The target was an N-acetyltransferase domain-containing protein from an unclassified member of candidate division Zixibacteria. Its site combined helices, strands and a loop, and the binder was an antibody Fv. All structures and changes in binding here were predicted, not measured.

Target sequence: MTYQIRQLNINDHEELLQLWQRCELSHRPKGRDSYEKMAKEFKRHETCILGMFDDDKMIGSVIGSSDGRKGWINRLAIDPDYRGQGLAGKLIEECEDFLHNLGIKVIAALIEGDNDPSFRAFKKAGYIFADNIAYCSKRTSPED

Starting design: VH: EVKLEESGGGLVQPGGSMKLSCAASGFNLKWVPFDWVRQSPEKGLEWVAEIESKLAGFAIHYAESVKGRFTVSRDDSKSSVYLQMNSLRAEDTGIYYCSGSNSPYWGQGTLVTVSA VL: QVVLTQSPGIMSASPGEKVTITCSASSSVLDLYWFQQKPGTSPKLWIYSAIVLASGVPARFRGSGSGTSYSLTISRMEAEDAATYYCQQHYSNTSTFGGGTKLEIK

Predicted structure:
């Protein structure tokens, strides 16, 4: 059985958050992942937000975006019941195609240390891992 | 690098038909929704139609003023977007642009004049 | 359908003046775009997501607003900023443009 991959739109927002919750993926539903904030992102030409579907059920997601210098792959999620089938790799490939068509030559991801499925998916996709880089952030508010 | 080029404009009588083409180069159309936007002195910029990307299901939307008379289509294998305009009226006169939706990419425009 | 009303329709500004152009929506919209157009050229995307400057847009430009009220501001007018500016909404069932604001240099 072949699952369908499509671009998401604002009508998919609720189901996307539910998928992220099932996958225990960190997200900010009252901040940057709110309905209002994400409505702007669904239509940006420098961003793709993809869902993978088993019939009408969203079973995977990924976000690809460009910051003008690098491409970023984020929010890679596969429903726990559907893991082990190479589905994460398919979503990564679609984001890479998107970013390459924007002229991006360097694609990166940030992976939390306890996210072993993502480590395996990106390693299988041929990504080079660096472990000598500190991630530093500053937030305007806890919800951001 | 990325280029959009409209063609097919010209003079047409009211009630006539015309087909516009938009040739795209420098990117893979499978990711790109396209707009047709027209411009006239009386109305300024006016959105006409959108055809969404393959991954968004090729969904099509029309402005109410053209619904039933205009048909947008695309052929990604030919890197082209089309606008078939039927039952043309004087108020359809304007410069027609092809644009990647929500993107910086716009063509130069092609003039359509509907006049007796 | 959402109607976008731009104000003013025409204005002039001297070099160095602060300029504010407004775009009001007939009902709340989720996002707003701004375009700059000079005579004989195609519109150029200028501001997207209400506040984000498109590539190559000078830092003196600023977008602001939400809901039904949006603005484009130029902190210090320059001669090259003379153009017509259009707002656009795109997250309704249809897309619509404002009527435009023609900005002239004094």

Numbering runs sequentially along each chain. Binder residues are marked VH or VL, and unmarked residues are the target's. At the outset, VH K30 formed salt bridges with E94 and D97, VH W31 lay against a patch including C48, L50 and F98, and VH N28 met N101.

The first step was VH P104L, replacing a CDR-H3 proline that rested on H45. With it, the binder's predicted hold tightened, and the variant became the current lead. The leucine still lay against H45, while VH E52 gained a salt bridge with K43. Removing the rigid proline may have let the loop settle differently.

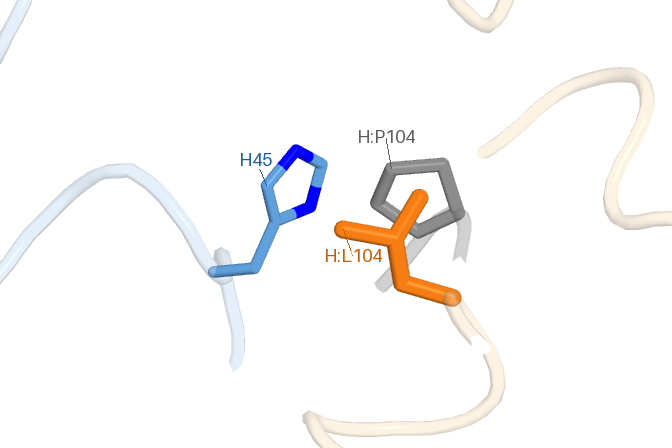
VH P104L beside H45, with the old side chain gray, the new one orange and target residues blue. Here and below, any dashes link polar atoms that lie close in one sampled model; a bond that most other predictions lack is treated as absent in the text.

Next came VL Y48F, S49G and Y91I. The framework residue VL Y48 had lain along R44, H45 and E46, hydrogen-bonding to E46; VL S49 had met K40 and R44; VL Y91 had grazed A39. With these included, the binder was predicted to fall far below the current lead. No reliable pose emerged. Losing the hydroxyls that bonded to E46 and R44 was a plausible cause, though no replacement was isolated.

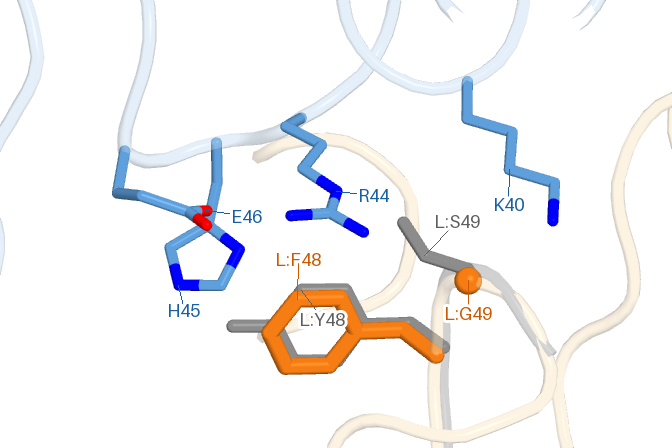
VL Y48F and S49G near K40, R44, H45 and E46.

VL D31N changed a CDR-L1 aspartate lying against K40. Compared with the current lead, the variant showed a large loss of predicted affinity. It could not be placed with confidence. This design may have depended on the aspartate's attraction to the lysine.

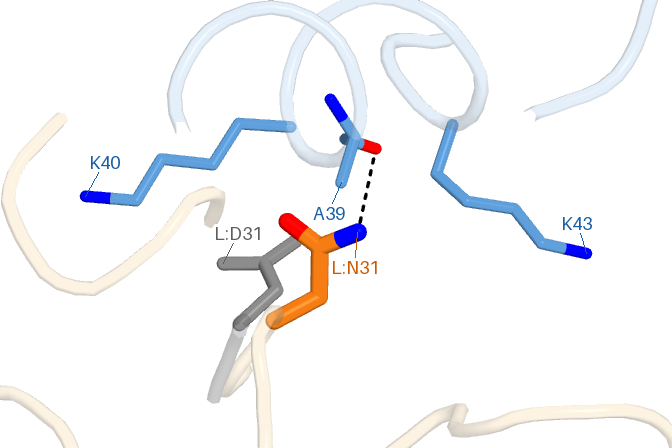
VL D31N near A39, K40 and K43.

The following step joined VH L55I, S101N and N102R. VH L55 had paired backbones with Q7, VH S101 had brushed H45, and VH N102 had hydrogen-bonded to the K43 backbone. Swapping these in gave a stronger predicted binder, and they were carried forward. The isoleucine kept the pairing and spread across I5, R6 and Q7, as suits a strand-favoring residue. VH N101 only brushed H45, while the arginine lay against K43 and H45. Broader packing perhaps outweighed its repulsion from K43.

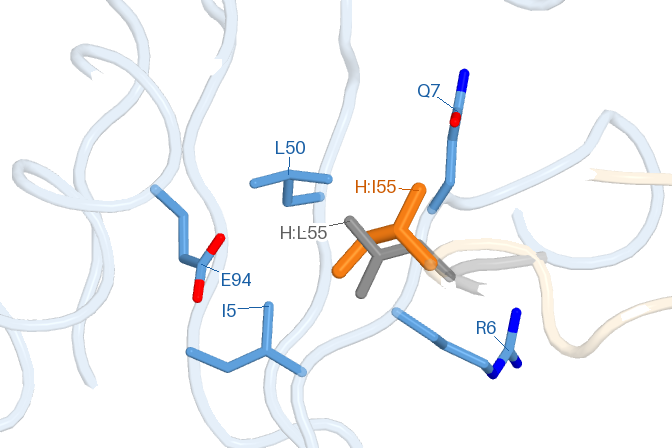
VH L55I near I5, R6, Q7, L50 and E94.

VH G57L and VL H90D altered CDR-H2 and CDR-L3 positions that lacked steady target contacts. Predicted binding improved, and both joined the current lead. The leucine covered Q4 and R6, and the aspartate formed a salt bridge with K43. Either the added packing or the complementary charge could have been responsible.

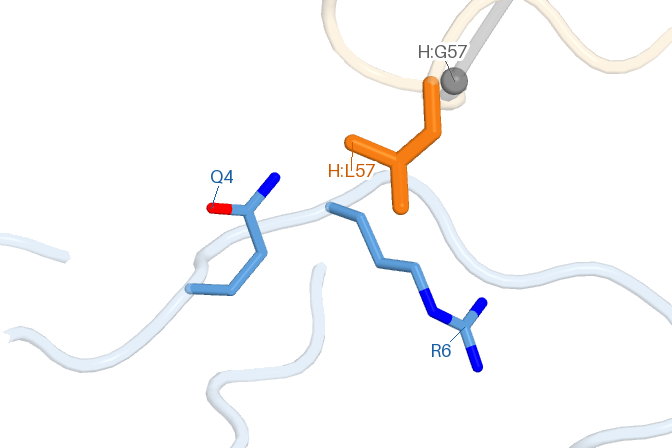
VH G57L beside Q4 and R6.

VH P33W, VL Y91F and VL T94P likewise replaced residues without steady contacts. With them, the modelled hold loosened greatly. The tryptophan only grazed Q7, the phenylalanine grazed Y35 and K43, and the proline stayed clear, while VL D31 lost K40. Adding bulk and relocating a proline may have distorted the loops.

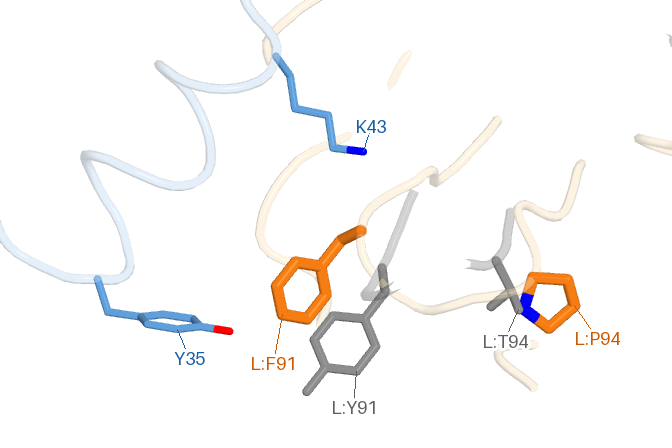
VL Y91F and T94P near Y35 and K43.

VL Y91F was then tried alone, on a tyrosine that made no lasting contact. Carrying it, the binder was expected to track the current lead closely, and the tyrosine stayed. The phenylalanine merely brushed Y35. The hydroxyl seemed dispensable, shifting suspicion for the preceding loss to the other two replacements.

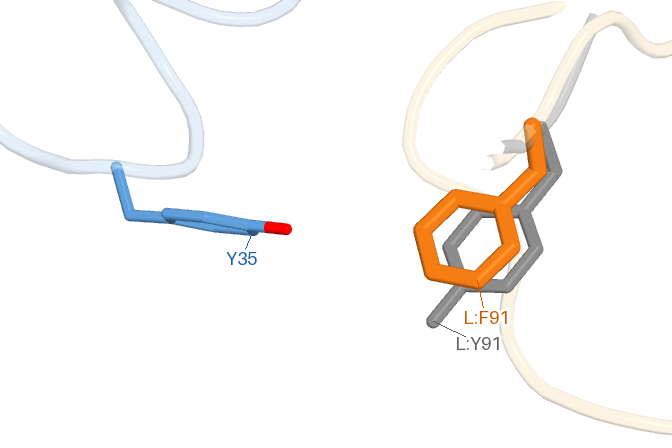
VL Y91F beside Y35.

VH R102N restored asparagine where arginine lay against K43 and made a backbone hydrogen bond to H45. Compared with the current lead, predicted affinity fell. The shorter side chain hardly reached either residue, suggesting that arginine's packing was worth its awkward charge.

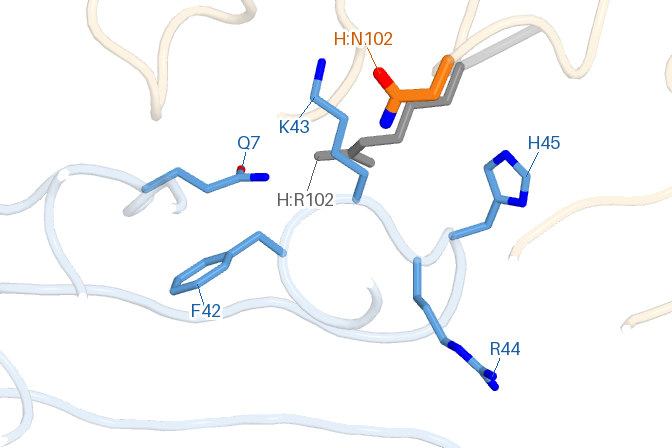
VH R102N near K43, R44 and H45.

Another step combined VH R102E, VH L104G and VL S49N. The arginine had met K43 and H45, the leucine H45, and the serine, faintly, K40 and R44. Swapping these in left a far weaker predicted binder, with no dependable pose. Glutamate might seem to suit K43, but glycine simultaneously removed the side chain covering H45, so the cause remained unresolved.

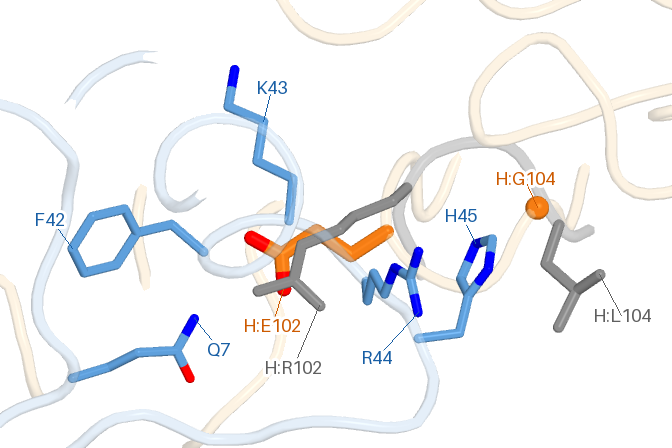
VH R102E and L104G, overlaid on the earlier design's pose, near K43, R44 and H45.

VL D31N returned alongside VL A50V and S95Y. The aspartate had rested on K40, and the other two had no stable contacts. Predicted binding improved, making this the current lead. The asparagine stayed against K40, the valine brushed it, and the tyrosine hydrogen-bonded to K43. Charge at VL 31 was therefore not always needed. The tyrosine or the previously added VL D90 may have compensated, though neither explanation was tested.

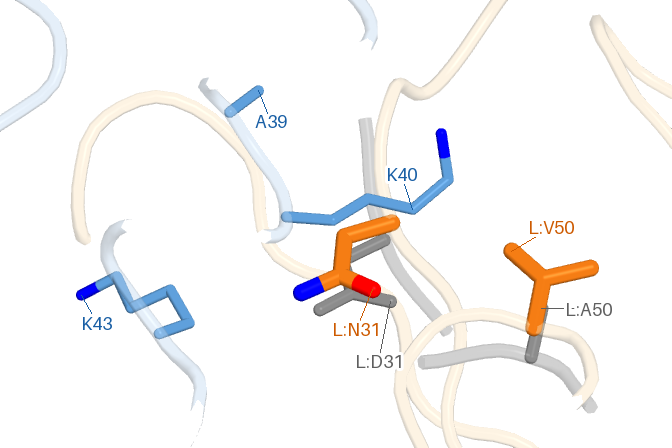
VL D31N and A50V near A39, K40 and K43.

VH P33W was next tried alone, replacing a CDR-H1 proline without steady contact. With it, the predicted hold loosened. The tryptophan only skimmed Q7 and K43. As in its earlier appearance, it offered little packing, and the proline may have helped shape the loop carrying VH W31.

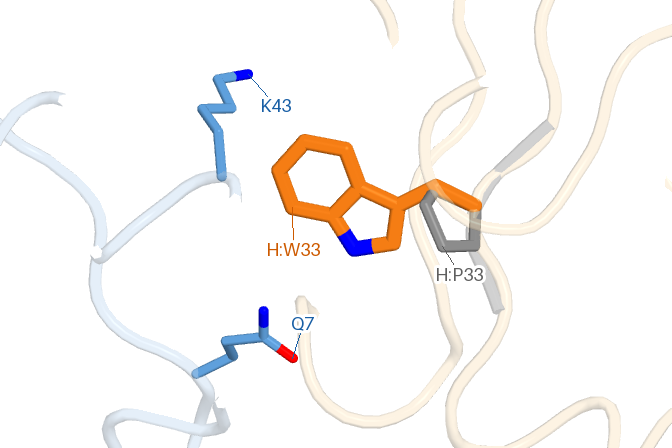
VH P33W near Q7 and K43.

VL L30V, V52I and Y91F followed. The leucine had spanned Y35, E36 and A39, the valine had grazed R44, and the tyrosine had no consistent contact. With these included, the binder was predicted to match the current lead, which was retained. VL V30 reached only E36, while the other positions behaved as before. Full coverage of that helical patch was apparently unnecessary.

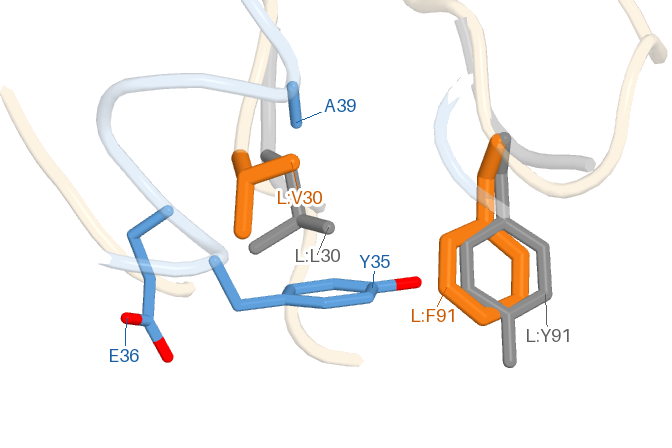
VL L30V and Y91F near Y35, E36 and A39.

VH L57G and VL D90H restored starting residues, accompanied by VL V52I. The leucine had covered Q4 and R6, the aspartate had met K43, and the valine had skimmed R44. Relative to the current lead, computed affinity dropped. Glycine lost the strand contacts, histidine scarcely reached K43, and isoleucine still skimmed R44. Since VL V52I had appeared in a neutral variant, the reversions were the likelier cause.

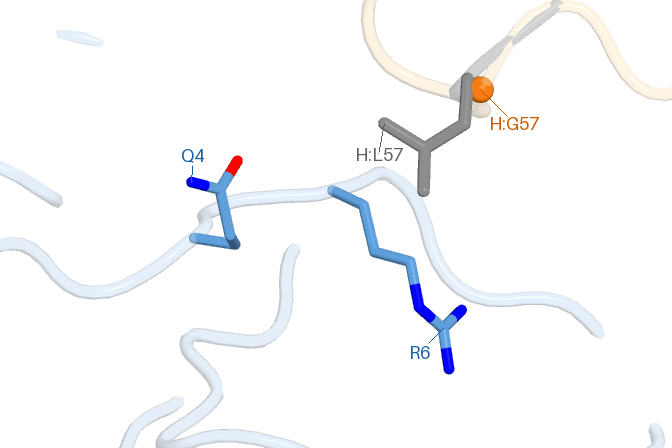
VH L57G beside Q4 and R6.

VH A56K, VH L104H and VL L30M replaced an alanine grazing Q7, the leucine on H45, and the leucine across Y35, E36 and A39. Swapping them in produced a much weaker predicted binder, for which no trustworthy pose was found. Lysine near R6, or a more polar partner for H45, could have been unfavorable, but no contacts were available to decide.

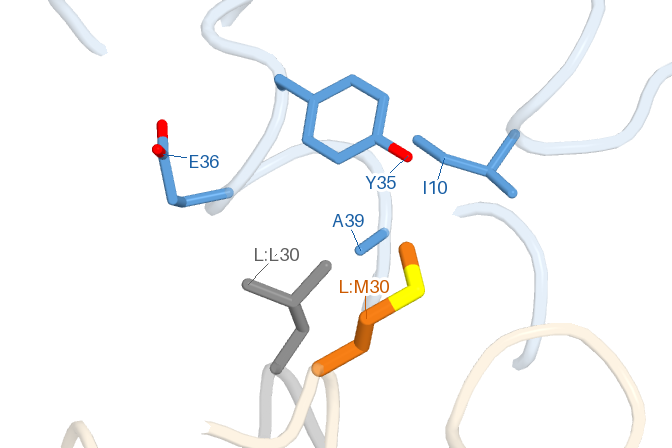
VL L30M, overlaid on the earlier design's pose, near Y35, E36 and A39.

VL Y91F was tested alone in the current lead, where the tyrosine still lacked steady contact. Predicted binding held, and the replacement was not kept. Phenylalanine made no lasting contact either, consistent with a position peripheral to the interface.

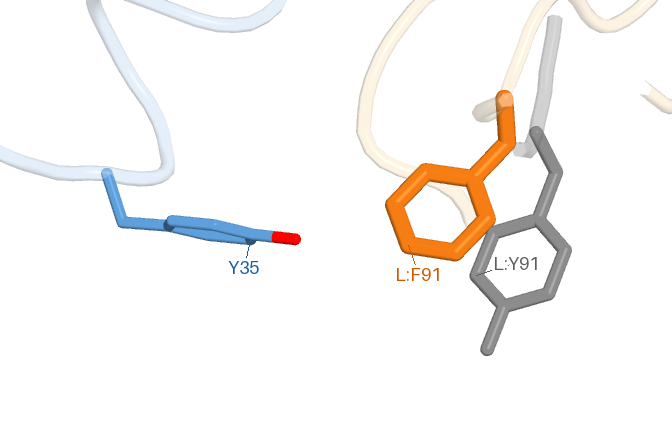
VL Y91F near Y35.

The best design overall carried VH L55I, G57L, S101N, N102R and P104L with VL D31N, A50V, H90D and S95Y. It was predicted to bind far better than the start, with a confidently modelled interface.

Final design: VH: EVKLEESGGGLVQPGGSMKLSCAASGFNLKWVPFDWVRQSPEKGLEWVAEIESKIALFAIHYAESVKGRFTVSRDDSKSSVYLQMNSLRAEDTGIYYCSGNRSLYWGQGTLVTVSA VL: QVVLTQSPGIMSASPGEKVTITCSASSSVLNLYWFQQKPGTSPKLWIYSVIVLASGVPARFRGSGSGTSYSLTISRMEAEDAATYYCQQDYSNTYTFGGGTKLEIK

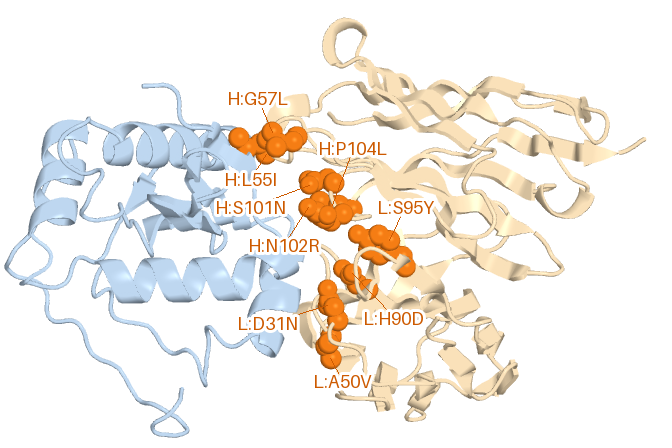
The final complex, with the target pale blue, the binder pale orange and side chains differing from the start as orange spheres.

The predictions favored aliphatic side chains at VH 55 and 57 along the strand from Q4 to Q7, leucine at VH 104 against H45, and the long arginine at VH 102. Around K43 they favored acidic or hydrogen-bonding partners, supplied by VL D90, N93 and Y95. VL Y48 kept its hydrogen bond to E46, and VL S49 and N31 covered K40. VH N28, K30 and W31 provided a polar partner for N101, a positive charge for E94 and D97, and an aromatic ring for the hydrophobic patch, although these were never varied.

The predictions disfavored tryptophan at VH 33, a return to asparagine at VH 102, and neutralizing VL D31 on its own in the early design. Combinations that stripped the hydroxyls from VL 48 and 49 or displaced leucine from VH 104 also fared poorly.